Scientist: What surface does this nanobody cover on its target, the bacterial ribonuclease VapC?

Colleague: A patch of loops and neighbouring helices, including a stretch near the N-terminus, that offers hydrophobic side chains and exposed backbone. All structures and binding outcomes here are computed, with no assay behind them.

Scientist: The target is: MTGVPAGLYLADTSAIARVRHEPVRAELTRLGKAGLLATCVVVDLEVLYSARTPAEYARTAALRAAGFVDLPPTPEIARRAREIQAMLARRSQHRAAGCPDILTAAIAEHYGAIVLHYDSDFDHIAAVSGLQTRWVVPRGSIS

The starting nanobody, numbered sequentially rather than by an antibody scheme, is: DVQLQASGGGSVQAGGSLRLSCVASQNLPSNYVLGWYRQVPGSQRERVALIIRNFKNYAGSVEGRFTISRDNAKNSIYLQMNNLKPEDSAVYYCRAESDDDYWGQGTQVTVSS

This is the structural model for those sequences.
Amino acid sequence: MTGVPAGLYLADTSAIARVRHEPVRAELTRLGKAGLLATCVVVDLEVLYSARTPAEYARTAALRAAGFVDLPPTPEIARRAREIQAMLARRSQHRAAGCPDILTAAIAEHYGAIVLHYDSDFDHIAAVSGLQTRWVVPRGSIS
Amino acid sequence: DVQLQASGGGSVQAGGSLRLSCVASQNLPSNYVLGWYRQVPGSQRERVALIIRNFKNYAGSVEGRFTISRDNAKNSIYLQMNNLKPEDSAVYYCRAESDDDYWGQGTQVTVSS
């Protein structure tokens, strides 16, 4: 890379949910073919929540397990999640980023992964942490 | 431009061990995604292990038997393969990925029953 971040890309639910948009699908496909996509328990639970049948759940889970590297949580990550929320609170922003986003961020930060997203909450989290983030497509380029 | 040289393949009986080495022509920053892949003729390459910083991940079929590691002083990546099975027979390739995608030339591993 010519000075851009190398690493695994933890694909947040906000990016996955927009895969119907061609530019989002293209970026996820590019990273997936390169073997750089990651997930975590938070994103897995959010994505799989949308399955309407046990068969859809199992199929989606299998596809995700094949296409994403899992980044496991640790007790240190749990401590870090609390610290991130406390730092947001000093800026009166602790209600701007919900529990899933903070946990996803703490996991990504711990492994040095880049959060791939379409959710401005990660901009707020990055302002108080070492989190690296990337909009899956330019902000405002899709509805 | 990074060049990768893989070595350490060979023939062993089932239950045996081999250690693969991959030497890079220059230093590999810790944020590169480094890995070992294998390929049986007629199939796609499959990743068996990766390492980035201190994080390691393994394919389910090799977990507990294979260990990936790196030695920054020697610009080297290793794959220790224990308790080898005939189904582990393949050409093994090392890979270093950042913006650019670098592959070693491969080393043959053959496990006989």

The first candidate swaps F55H in the binder's CDR2, where phenylalanine lies against target V69, L71, P72 and Y111. What happens?

Colleague: Computed binding goes up, making this the reference, the design that later candidates build on and are compared with. Histidine keeps P72 and Y111, and the binder shifts. Its I52 gains target L71 and Y111, and its R53 reaches Y111, while V33 leaves target G7 and L36, and R47 loses its hydrogen bond to target G35. The smaller ring may let CDR2 settle better.

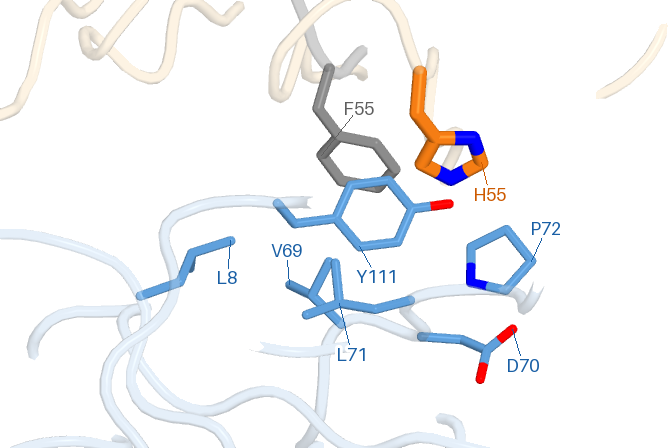
F55H near target V69, L71, P72 and Y111, with the old side chain gray, the new one orange and target residues blue. Each close-up shows one of several predicted models, with close polar atoms joined by dashes; the discussion ignores those that don't recur across predictions.

Scientist: In the binder's CDR3, R95 hydrogen-bonds to the backbone of target A34. What about R95L?

Colleague: Computed binding goes down sharply, and no reliable pose emerges. Leucine's side chain cannot donate a hydrogen bond, so an anchor is probably lost.

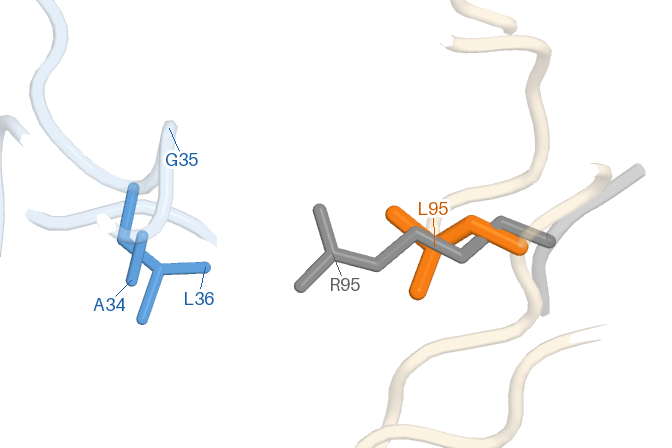
R95L beside target A34, G35 and L36.

Scientist: Back in CDR2, R53 rests against target Y111. How does R53Y fare?

Colleague: It brings a large drop in computed binding, and the binder's placement becomes uncertain. A rigid ring may be a poor substitute for arginine's flexible, positively charged side chain.

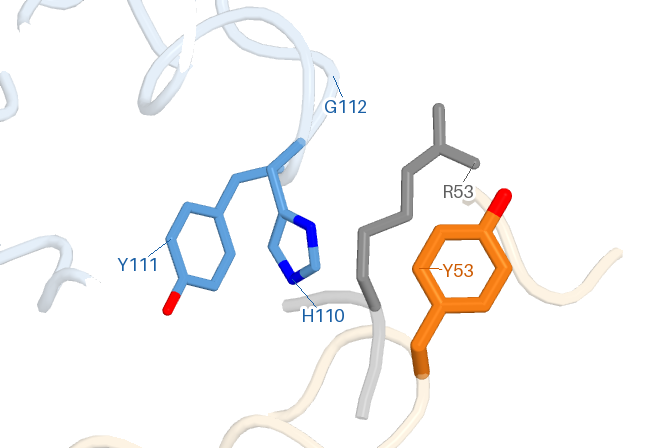
R53Y laid onto the earlier pose, near target H110, Y111 and G112.

Scientist: CDR3's E97 touches target G7 and L36 and hydrogen-bonds to G7's backbone. And E97D?

Colleague: Computed binding falls steeply, with no trustworthy pose. Aspartate keeps the charge but is one carbon shorter, so it may bring that charge against a nonpolar spot while offering less to pack with.

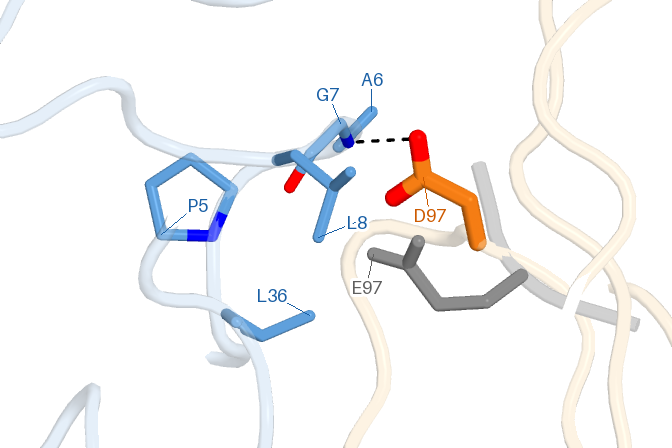
E97D near target A6, G7, L8 and L36.

Scientist: What does R95V do, replacing the arginine bonded to target A34?

Colleague: Down goes computed binding, a long way, and the pose is again unresolved. Valine, like leucine, lacks arginine's reach, charge and hydrogen-bond donors, which suggests hydrophobic bulk cannot replace them.

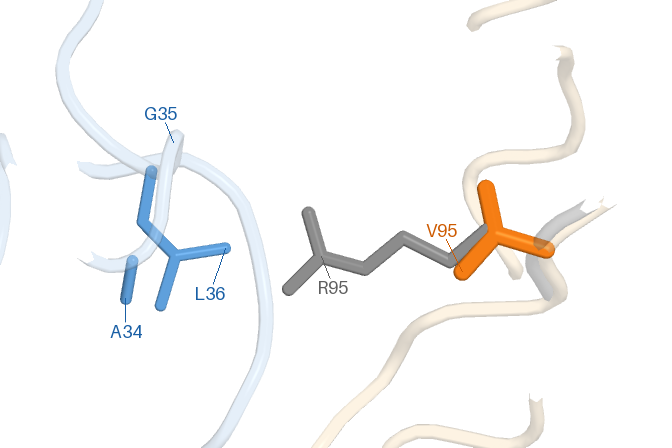
R95V laid onto the earlier pose, beside target A34, G35 and L36.

Scientist: Suppose the arginine against target Y111 becomes methionine, R53M?

Colleague: Computed binding goes down heavily. Methionine still lies against Y111, though binder V33 loses touch with target L8. Flexible packing alone seems insufficient, so arginine's charged tip probably matters.

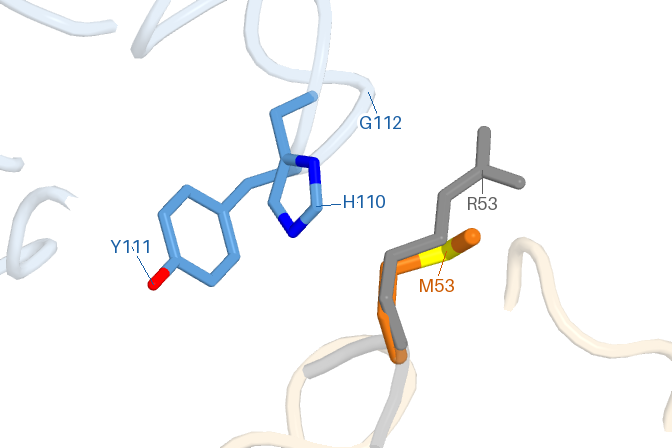
R53M near target H110, Y111 and G112.

Scientist: CDR2's I52 nestles among target L8, L71 and Y111. What comes of I52L?

Colleague: A big fall in computed binding, without a dependable pose. Leucine is the same size but branches farther from the backbone, so this hydrophobic cluster may be selective for shape.

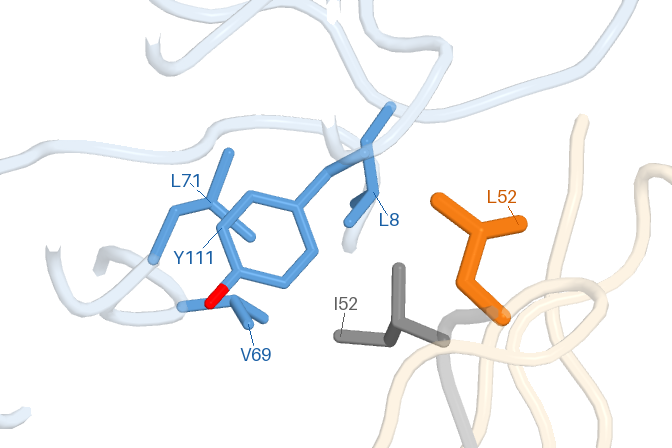
I52L among target L8, V69, L71 and Y111.

Scientist: P29, in the binder's CDR1, has no lasting contact with the target. What does P29S give?

Colleague: Computed binding goes up, and this becomes the reference, with H55 retained. Serine makes no lasting contact either, so contacts don't explain the gain. Removing proline's backbone constraint might let the loop relax.

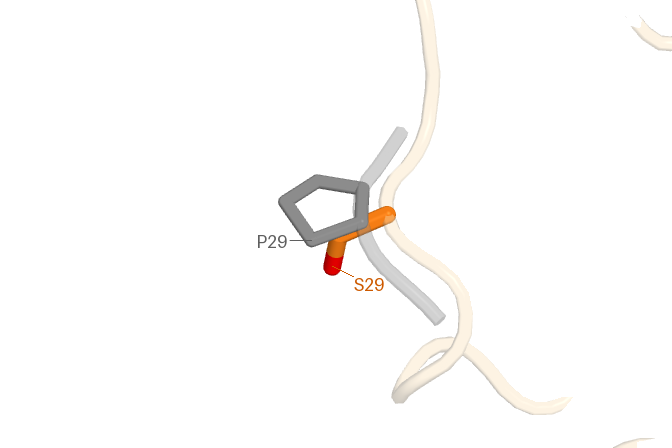
P29S, with no target residue close enough to draw.

Scientist: Binder H55 sits against target P72 and Y111. How about H55R?

Colleague: That sends computed binding far down and leaves the pose in doubt. Both phenylalanine and histidine pack here, so the spot probably prefers a compact ring to a long, charged chain.

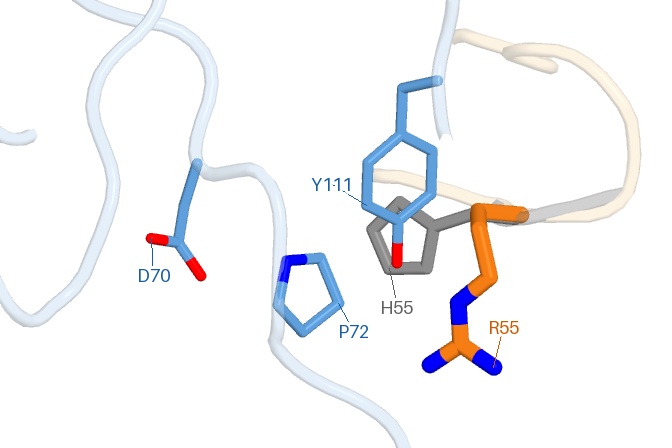
H55R laid onto the earlier pose, near target D70, P72 and Y111.

Scientist: CDR3's S98 forms a backbone-to-backbone hydrogen bond with target G7. What happens with S98G?

Colleague: Computed binding holds about level, so the reference stays. Glycine only brushes target P5, A6 and G7. Apparently neither the serine side chain nor a steady bond here is essential.

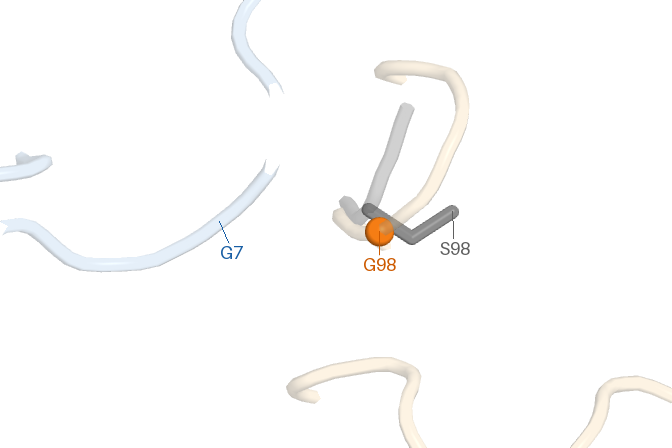
S98G beside target G7.

Scientist: And E97I, replacing the glutamate that touches target G7 and L36 and bonds to G7's backbone?

Colleague: Up goes computed binding, and I97 joins H55 and S29 in the new reference. Isoleucine packs against target A6, G7 and L36, and binder D99 gains a backbone-to-backbone hydrogen bond with A6. Taken with the aspartate result, this suggests nonpolar packing matters more here than negative charge or glutamate's hydrogen bond.

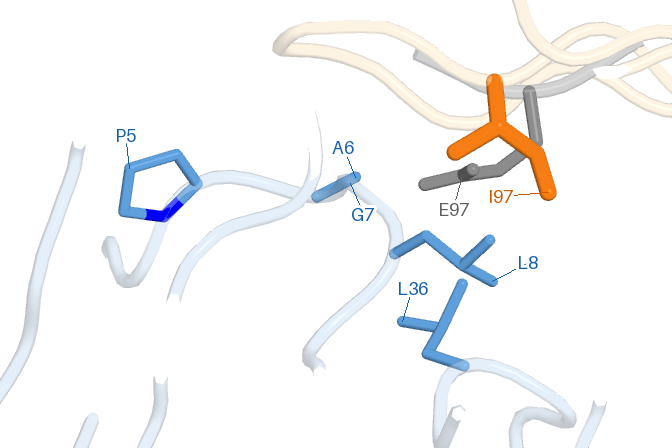
E97I near target A6, G7, L8 and L36.

Scientist: Farther along CDR3, D100 just grazes target A6. What does D100N do?

Colleague: Computed binding is essentially unchanged, and the swap isn't kept. Asparagine grazes A6 too, so the charge at this edge probably matters little.

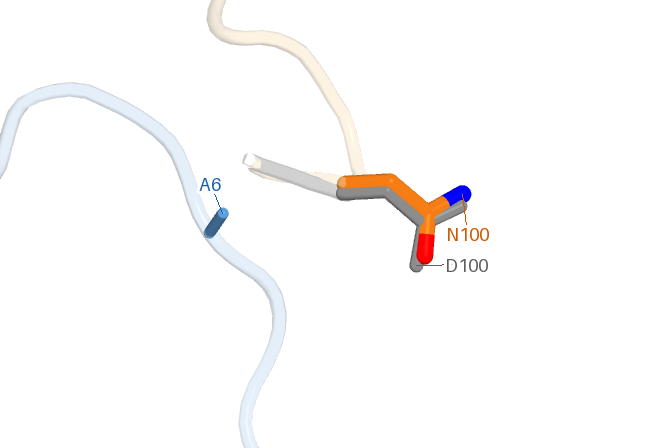
D100N beside target A6.

Scientist: In the current reference, R53 lies against target Y111 and also hydrogen-bonds to the backbone of H110. How does R53Y fare here?

Colleague: Computed binding drops a long way. Tyrosine packs against H110 and Y111 but doesn't make that bond. Binder R47 gains a hydrogen bond to target A65's backbone, while S98 loses its bond to G7. As with methionine, packing seems unable to replace arginine's charged, hydrogen-bonding tip.

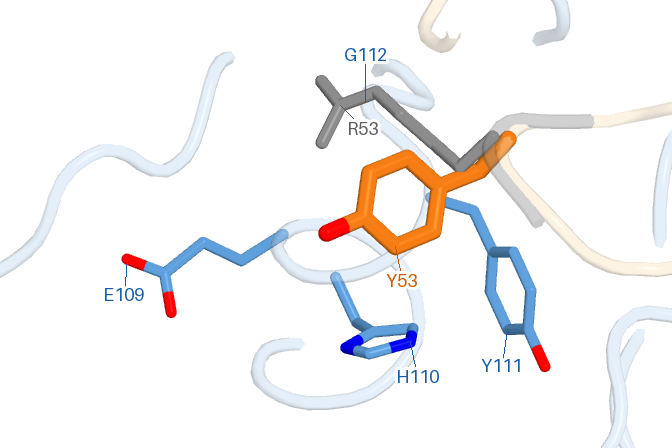
R53Y near target E109, H110, Y111 and G112.

Scientist: What about S98R, at the serine whose backbone pairs with target G7?

Colleague: There's no real change in computed binding, so serine stays. Arginine only skims target A6 and G7. With glycine also tolerated, the side chain here probably contributes little to the interface.

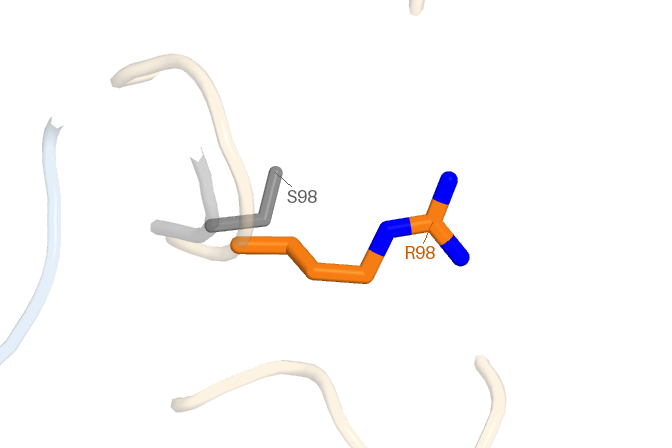
S98R, with no target residue close enough to draw.

Scientist: And D100L, where the aspartate lightly touches target A6?

Colleague: Computed binding stays much the same, as does the reference. Leucine makes equally slight contact with A6, presumably finding no hydrophobic pocket to fill.

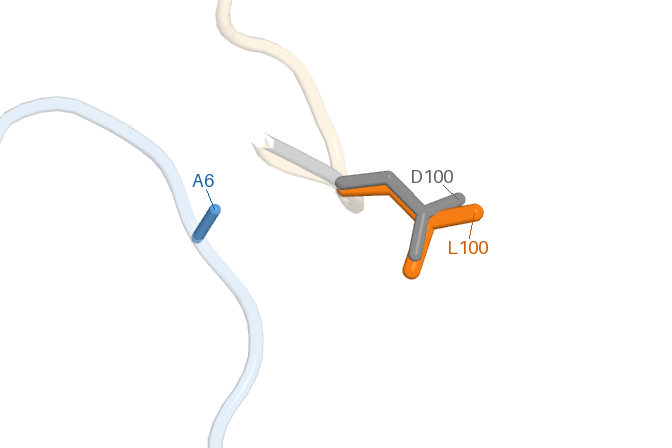
D100L beside target A6.

Scientist: Its neighbour in CDR3, D101, also only brushes target A6. What follows from D101G?

Colleague: Computed binding goes down by a wide margin. Glycine keeps no stable contact, and the binder moves. Its I97 leaves target A6 and G7 and its S98 loses the G7 bond, while Y32 meets target P5 and D100 meets target G3. The aspartate may support CDR3's shape, which flexible glycine could loosen.

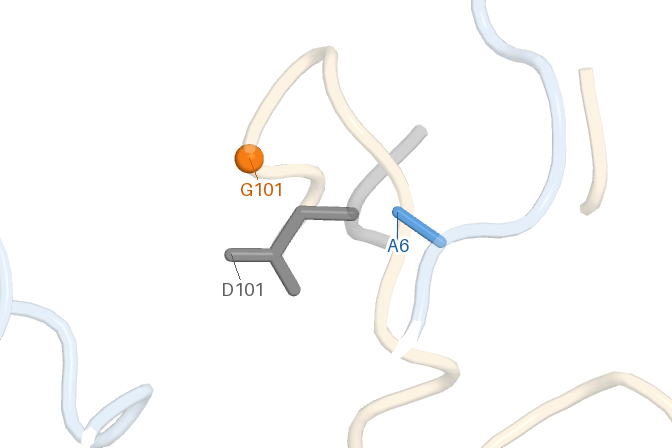
D101G beside target A6.

Scientist: Which design is best overall?

Colleague: The one carrying P29S, F55H and E97I. Its computed binding is far above the start's, and its interface is predicted with confidence. Its sequence is: DVQLQASGGGSVQAGGSLRLSCVASQNLSSNYVLGWYRQVPGSQRERVALIIRNHKNYAGSVEGRFTISRDNAKNSIYLQMNNLKPEDSAVYYCRAISDDDYWGQGTQVTVSS

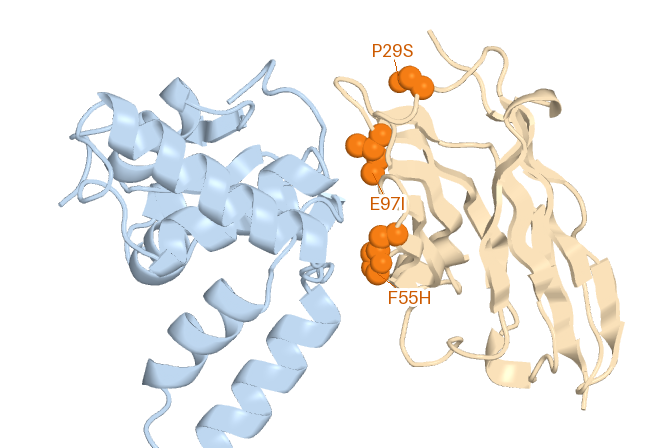
The final complex, target pale blue and binder pale orange, with side chains that differ from the start as orange spheres.

Scientist: So what does this target want from a binder?

Colleague: In CDR2, the predictions favor isoleucine at 52 against target L8, L71 and Y111, arginine at 53 bonding to H110's backbone, and histidine's small ring at 55 against P72 and Y111. Binder L50 also covers target V69, though no swap tests it.

In CDR3, they favor arginine at 95 for target A34's backbone and nonpolar isoleucine at 97 against A6, G7 and L36. The backbone of binder 98 and 99 pairs with target G7 and A6, and positions 98 and 100 tolerate varied side chains. Away from the interface, serine is preferred to proline at 29.

They argue against trading either arginine for an uncharged side chain, and against leucine at 52, arginine at 55, aspartate at 97 or glycine at 101. Even a conservative swap, or one at a residue with hardly any target contact, can cost much of the predicted binding.